# Mutating a minibinder against a DUF2804 domain-containing protein

The target, a DUF2804 domain-containing protein from Actinomycetes (possibly one domain of it): MTWNWAAGSRPGGDLSIQLGGKWTEGSGQTENGLFVAGRLHKIHEELSWTYDRSDWLRPWRIEGERAQVVFTPFHERVARTNLLVLAGETHQCFGHFTGWASTDDGTRVDLDGLTGWAEEARNRW

The starting minibinder: MSFEEMFDKLLEEVREIADENGISDDLYRIMVRVVEAKVTAMEQMVEKYFSEDEREEVMEYMFQNIEDFFQDFVEAYKRNQ

The two are predicted to dock like this:
């Protein structure tokens, strides 16, 4: 099972994002959203995630109709789970966002200045 | 420690991490949603693959991993301000 997740914010708290591809059991439900001045604008489409599993510090792209996001890592963290029948590996990158996402009324919001993380979790369960 | 007590403790640690490091209200809310989603996935996995006798140890391990992730993130975030 593979899980993608990203989130970021900037100083002052006027802009934040949360982007998720799929979650446990392959439900297909996404948790994509843009917070502008405290107001949530949900992105109801699934986004396409492109990243290089041979070099996690290369830019990641997270793209759809309402979002064209580039995440540029500055740090990689690896977490491994090995508990009885559970085995998994999560690559978590910390980095900066650029690109844009759009509000519910179609306004494109520039993502420059957002810092956060993006991850891939691969679990055997 | 019960599941609910572990969850409450994790949320307290996430809030303390956010407060100590000046994390914005919007990022804090995202951190809480991430915690809630990870805990939900953990509950489903623990129920499916572990007996009641094994559950507490597995949950403690996974709750600690979530906390460690946020601490590491916050440290890197501050370094890149």
């Amino acid at each position: 099972m593979t899980w993608n997740w990203a989130a970021g914010s900037r100083p002052g708290g006027d802009l934040s994002i949360q982007l998720g591809g799929k979650w446990t059991e392959g439900s297909g439900q996404t948790e994509n959203g843009l917070f502008v001045a405290g107001r949530l604008h949900k992105i109801h489409e699934e986004l396409s995630w492109t990243y290089d599993r041979s070099d996690w510090l290369r830019p990641w792209r997270i793209e759809g109709e309402r979002a064209q996001v580039v995440f540029t890592p500055f740090h990689e963290r690896v977490a491994r789970t090995n508990l009885l029948v559970l085995a998994g590996e999560t690559h978590q990158c910390f980095g900066h966002f650029t690109g844009w996402a759009s509000t519910d009324d179609g306004t494109r919001v520039d993502l420059d200045g957002l810092t956060g993380w993006a991850e891939e979790a691969r679990n055997r369960w | 420690m019960s599941f609910e007590e572990m969850f409450d403790k994790l949320l307290e640690e996430v809030r303390e991490i956010a407060d100590e490091n000046g994390i914005s209200d919007d990022l804090y809310r995202i951190m809480v949603r991430v915690v809630e989603a990870k805990v939900t996935a953990m509950e489903q996995m623990v129920e499916k693959y572990f007996s009641e006798d094994e559950r507490e140890e597995v949950m403690e391990y996974m709750f600690q991993n979530i906390e460690d992730f946020f601490q590491d993130f916050v440290e890197a975030y501050k370094r890149n301000q």

The site consists mostly of strands, with the target's Trp3, Trp5, Phe94 and Trp117 offering aromatic surface and its Arg77 and Glu119 offering charge. The binder lays its second and third helices across them. All structures and binding effects here are computed, not measured.

## Round 1: R33M, Y61R, N80P

Q: What consequence do R33M, Y61R and N80P have for binding?

A: Predicted binding is about unchanged, so the starting design remains the running best. Binder Met33 only brushes target Phe35, where arginine packed. Binder Arg61 keeps target Leu83 but loses tyrosine's hydrogen bond to the target's Arg80 backbone. Binder Gln81 replaces position 80 against target Phe74, perhaps compensating.

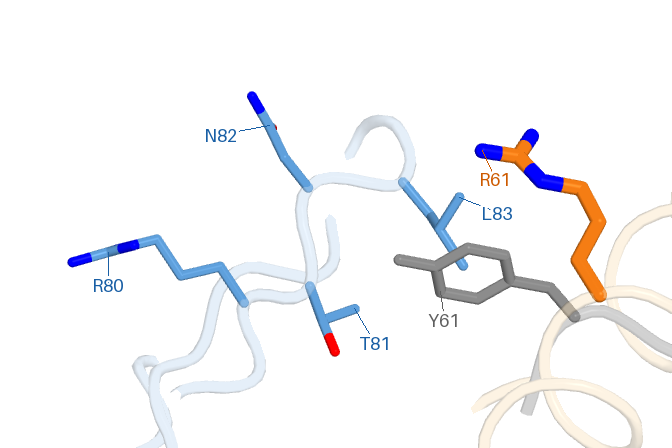
Y61R near target Arg80, Thr81 and Leu83, with the old side chain gray, the new orange and target residues blue. Only one of the repeated predictions is pictured each time, with dashes for its possible hydrogen bonds; the discussion ignores those that don't recur across predictions.

## Round 2: A41F, Y49H, E54H

Q: Would adopting A41F, Y49H and E54H improve our hit?

A: No, the prediction is a lateral change. Binder Phe41 reaches target Trp23 as well as Trp3. Binder His49 hydrogen-bonds to target Trp125 but leaves Val85 and Leu86, and binder His54 loses target Leu84. Gains and losses may cancel.

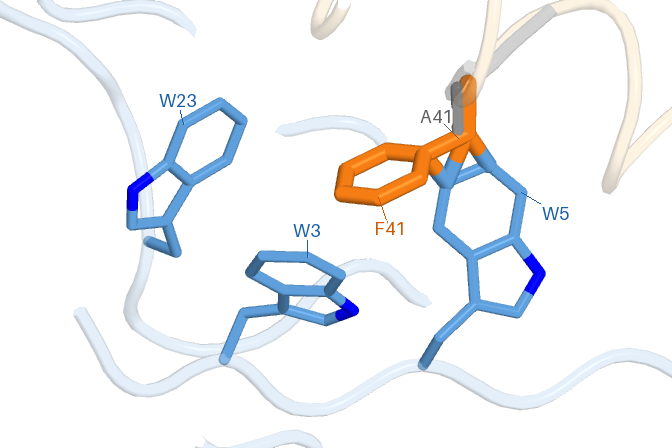
A41F near target Trp3, Trp5 and Trp23, with the old binder laid onto the new pose.

## Round 3: D72E

Q: What does D72E do to the strength of the complex?

A: Nothing notable is predicted, and it is set aside. The longer acid keeps the salt bridge to target Arg77 and the packing against target Phe94. An added hydrogen bond to target His75 brings no evident benefit.

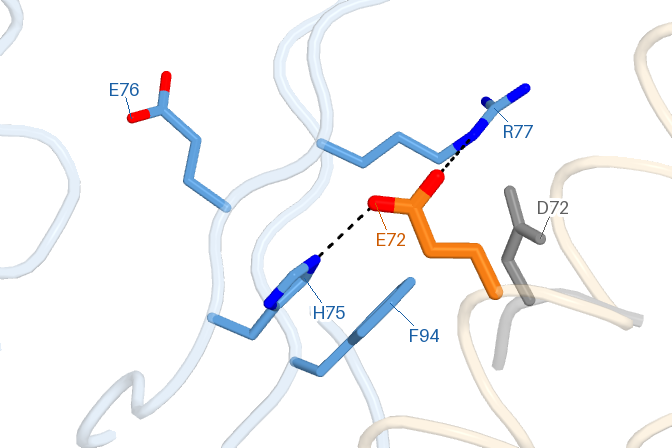
D72E beside target His75, Arg77 and Phe94.

## Round 4: F69H

Q: Could you help me understand how F69H affects recognition of the target?

A: Predicted recognition suffers. Binder Phe69, in the third helix, rests against target Gln92, Phe94 and Trp117. The variant cannot be placed reliably, but the smaller, more polar histidine probably suits this aromatic patch less well.

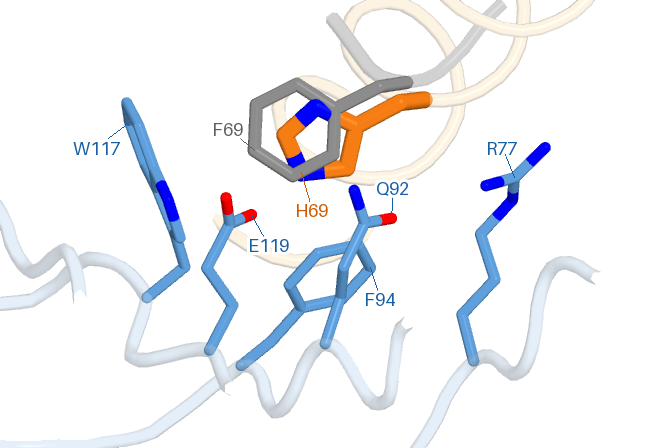
F69H among target Gln92, Phe94 and Trp117.

## Round 5: R33Q, F69L

Q: Is the R33Q, F69L variant a stronger or weaker binder than the running best?

A: Weaker, by prediction, and its pose is uncertain. It replaces binder Arg33, which lay against target Phe35, and removes the ring at binder position 69. Either mutation could be responsible.

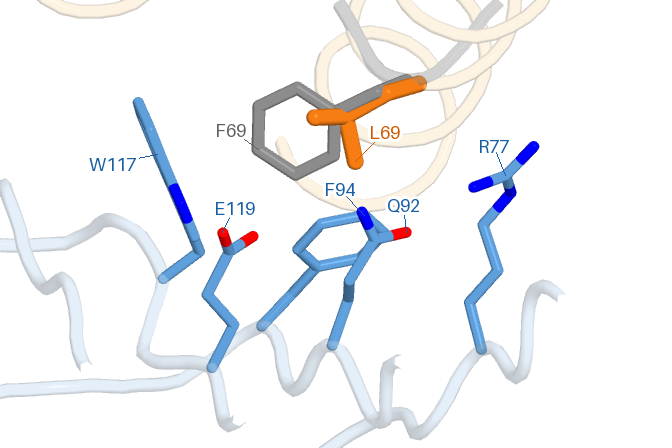
F69L among target Gln92, Phe94 and Trp117.

## Round 6: L27A, Y61W, F69K

Q: What follows for binding from L27A, Y61W and F69K?

A: Predicted binding becomes far weaker, with no dependable pose. The binder trims the leucine touching target Ser9, enlarges the ring beside target Leu83 and puts a charge where phenylalanine met the aromatic patch. That charge is a plausible, unproven cause.

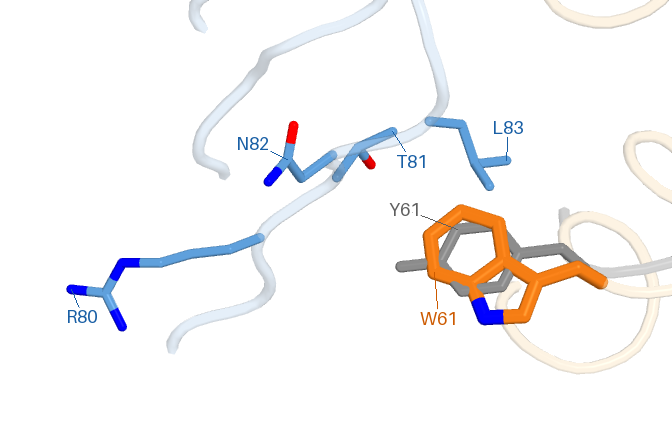
Y61W near target Arg80 and Leu83, with the variant laid onto the earlier design's pose.

## Round 7: V58A, D68F, A76S

Q: Would swapping in V58A, D68F and A76S improve the running best?

A: No, it is a predicted setback. Binder Val58 and Ala76 sat against target Leu83 and Phe94 respectively, while binder Asp68 grazed target Arg77. Smaller or more polar residues may weaken that hydrophobic packing, but the new pose is too uncertain to tell.

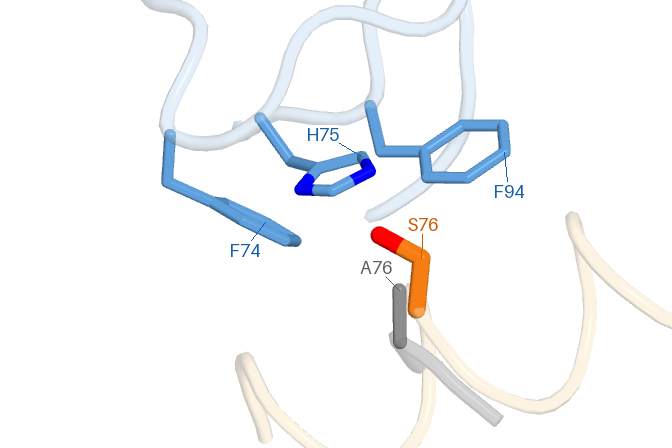
A76S near target Phe74 and Phe94, with the variant laid onto the earlier design's pose.

## Round 8: Y49N, F50A

Q: What do Y49N and F50A do to the strength of the complex?

A: They are predicted to strengthen it greatly, and both carry forward. The old rings, where the binder's second helix ends, covered target Leu84, Val85, Leu86 and Trp125; their replacements only skim that area. Elsewhere, binder Ile30 gains target Gln18, and binder Ala37 and Lys38 gain target Trp3. Shedding bulk may let the helix sit better.

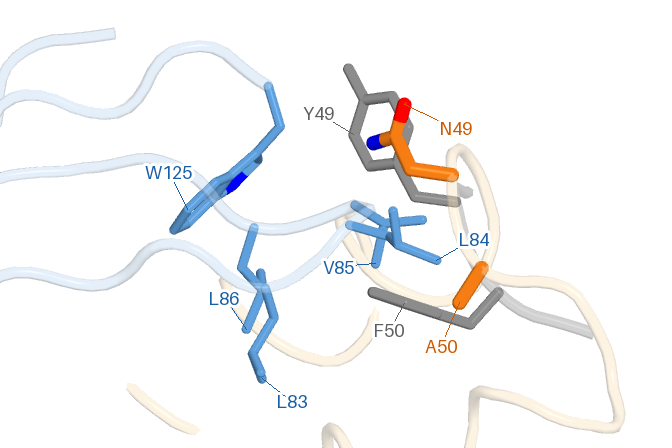
Y49N and F50A near target Leu84, Val85, Leu86 and Trp125.

## Round 9: S24N, I30L, Y61H

Q: How do S24N, I30L and Y61H affect recognition?

A: Predicted recognition suffers badly. The pose shifts, and binder position 30 leaves target Gln18 and Phe35 for Ala7, Gly8, Ser9 and Trp117. Binder Arg33 loses its salt bridge to target Glu31. Binder His61 preserves tyrosine's contacts, and binder Asn24 finds no lasting partner. Leucine's different branching might drive the shift, though it is not tested alone.

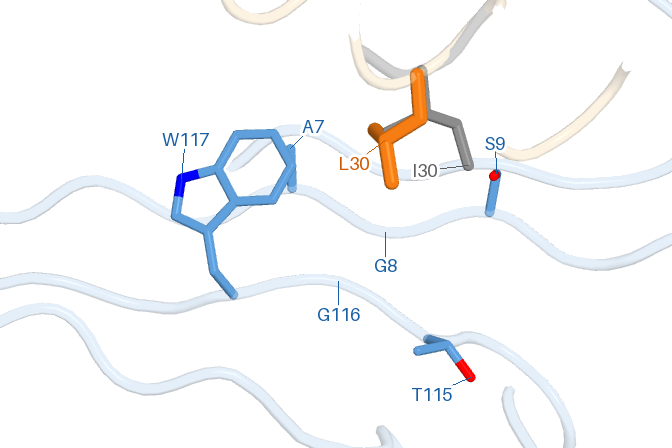
I30L near target Ala7, Ser9 and Trp117, with the old binder laid onto the new pose.

## Round 10: E54F, F69L, A76I

Q: Is the E54F, F69L, A76I variant stronger or weaker than the running best?

A: Far weaker, as modelled. Binder Leu69 retains target Gln92 but loses Arg77, Phe94 and Trp117. Binder Phe54 and Ile76 add packing without rescuing the design. The result again suggests that the binder's Phe69 ring matters.

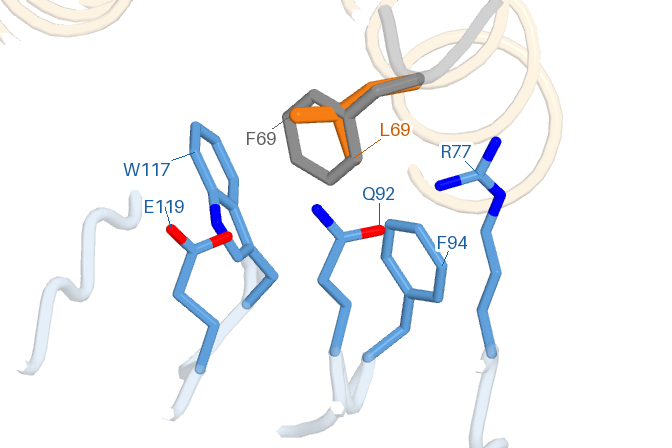
F69L among target Arg77, Gln92, Phe94 and Trp117.

## Round 11: S24N, Q44R, D72E

Q: What consequence do S24N, Q44R and D72E have for binding?

A: Predicted binding becomes stronger, and all three join the running best. Where serine made only glancing contact, binder loop residue Asn24 hydrogen-bonds to target Ser9 and the Arg10 backbone. Binder Arg44 has no steady partner, and binder Glu72 keeps the bridge to target Arg77. The asparagine plausibly contributes, though round 9 suggests its bonds depend on the pose.

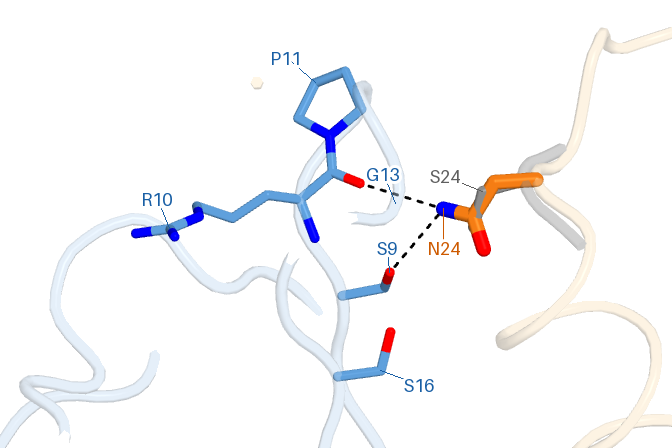
S24N beside target Ser9, Arg10 and Gly13.

## Round 12: K38S

Q: Would switching to the K38S variant improve our hit?

A: No, a large setback is predicted. Binder Lys38, in the second helix, forms a salt bridge with target Glu119. Short, uncharged serine holds no contact, so losing that pairing is the likely cause. The bridge from binder Arg33 to target Glu31 also disappears.

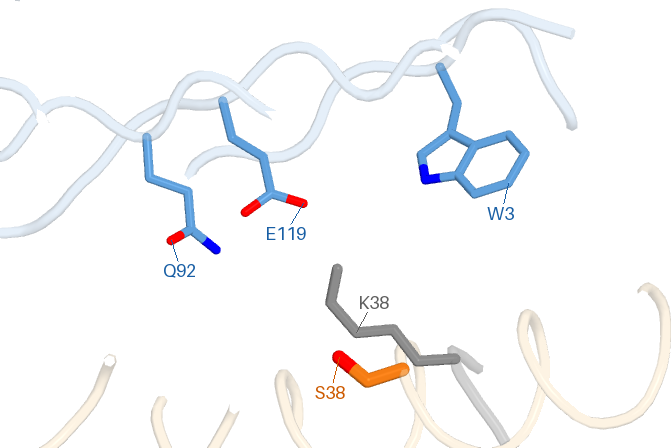
K38S near target Trp3, Gln92 and Glu119.

## Round 13: E54D, F73L, Q81Y

Q: What do E54D, F73L and Q81Y do to the complex?

A: They are predicted to weaken it greatly. Binder Leu73 touches target Phe94, Gly116 and Trp117, as phenylalanine did. Binder Asp54 trades target Val85 for Leu84. Binder Tyr81 adds hydrogen bonds to target Gly113 and Thr115, while binder Asn80 loses its bond to the latter. These contacts do not clearly explain the drop, though leucine may fill the ring's space poorly.

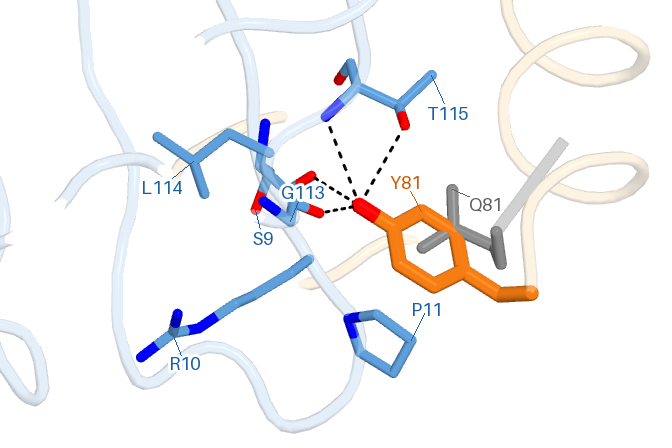
Q81Y near target Arg10, Pro11, Gly113 and Thr115.

## Round 14: R33M, E54R, F73I

Q: Could you explain the effect of R33M, E54R and F73I on recognition?

A: Predicted recognition falls sharply, and no trustworthy pose emerges. Binder Met33 cannot form a salt bridge with target Glu31, position 54 reverses charge beside target Val85, and position 73 again loses its ring. Their effects cannot be separated.

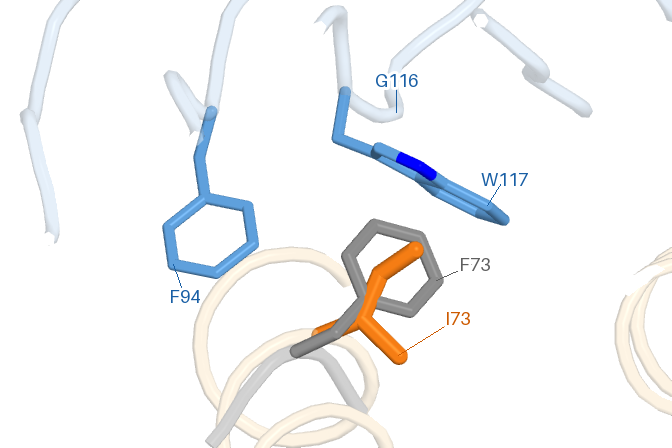
F73I beside target Phe94, Gly116 and Trp117.

## Round 15: N24Q, N80K

Q: Does the N24Q, N80K variant bind more strongly or more weakly than the running best?

A: More weakly, by prediction. Binder Gln24 still touches target Gly13 but loses the hydrogen bonds to Ser9 and Arg10. Binder Lys80 gains target His96 but loses the backbone hydrogen bond with target Thr115. The shorter asparagines seem to fit these polar contacts better.

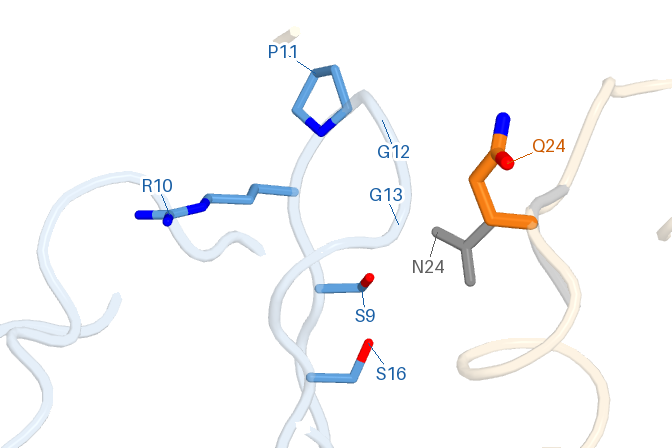
N24Q beside target Ser9, Arg10 and Gly13.

## Round 16: N65Q

Q: What consequence does N65Q have for binding?

A: Predicted binding becomes stronger, and the mutation is kept. Binder Asn65, in the third helix, hydrogen-bonded to target Arg77, whereas glutamine only grazes target Arg77 and Ala79. That local change does not explain the gain. New packing of binder Arg29 against target Phe35 and binder Phe70 against target Trp117 may contribute.

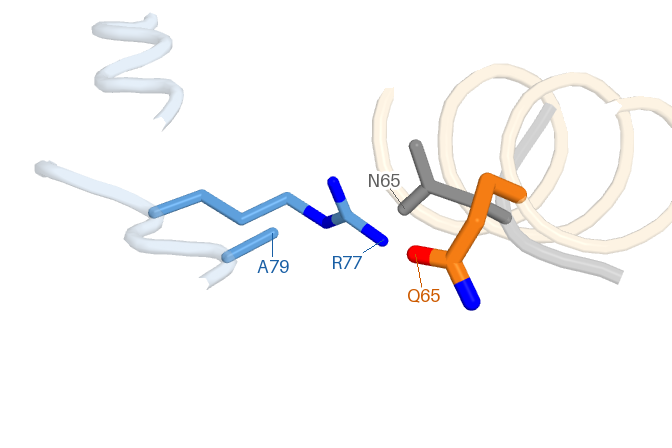
N65Q near target Arg77 and Ala79.

## The resulting design

The overall best carries S24N, Q44R, Y49N, F50A, N65Q and D72E. It is predicted to bind far better than the start, with a confidently modelled interface.

Its sequence: MSFEEMFDKLLEEVREIADENGINDDLYRIMVRVVEAKVTAMERMVEKNASEDEREEVMEYMFQQIEDFFQEFVEAYKRNQ

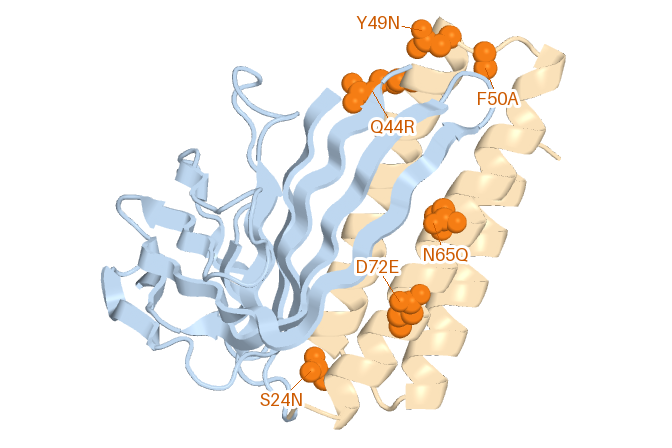
The whole final complex, with the target pale blue, the binder pale orange and side chains that differ from the start as orange spheres.

## What this target wants

The predictions favor phenylalanine at binder position 69 and, less certainly, 73, both against target Phe94 and Trp117. Along the second helix, binder Ile30, Val34 and Ala37 supply further hydrophobic packing.

Around this core they favor complementary charges, most clearly binder Lys38 opposite target Glu119. The best design also pairs binder Arg33 with target Glu31, and either acid at binder position 72 serves target Arg77. At the edges, they favor hydrogen-bonding asparagines at binder positions 24 and 80 and smaller residues at 49 and 50, though this evidence comes from combined mutations. Glutamine is favored over asparagine at binder position 65.

The predictions argue against removing the core rings or the Lys38 salt bridge, even when the same variant gains contacts elsewhere.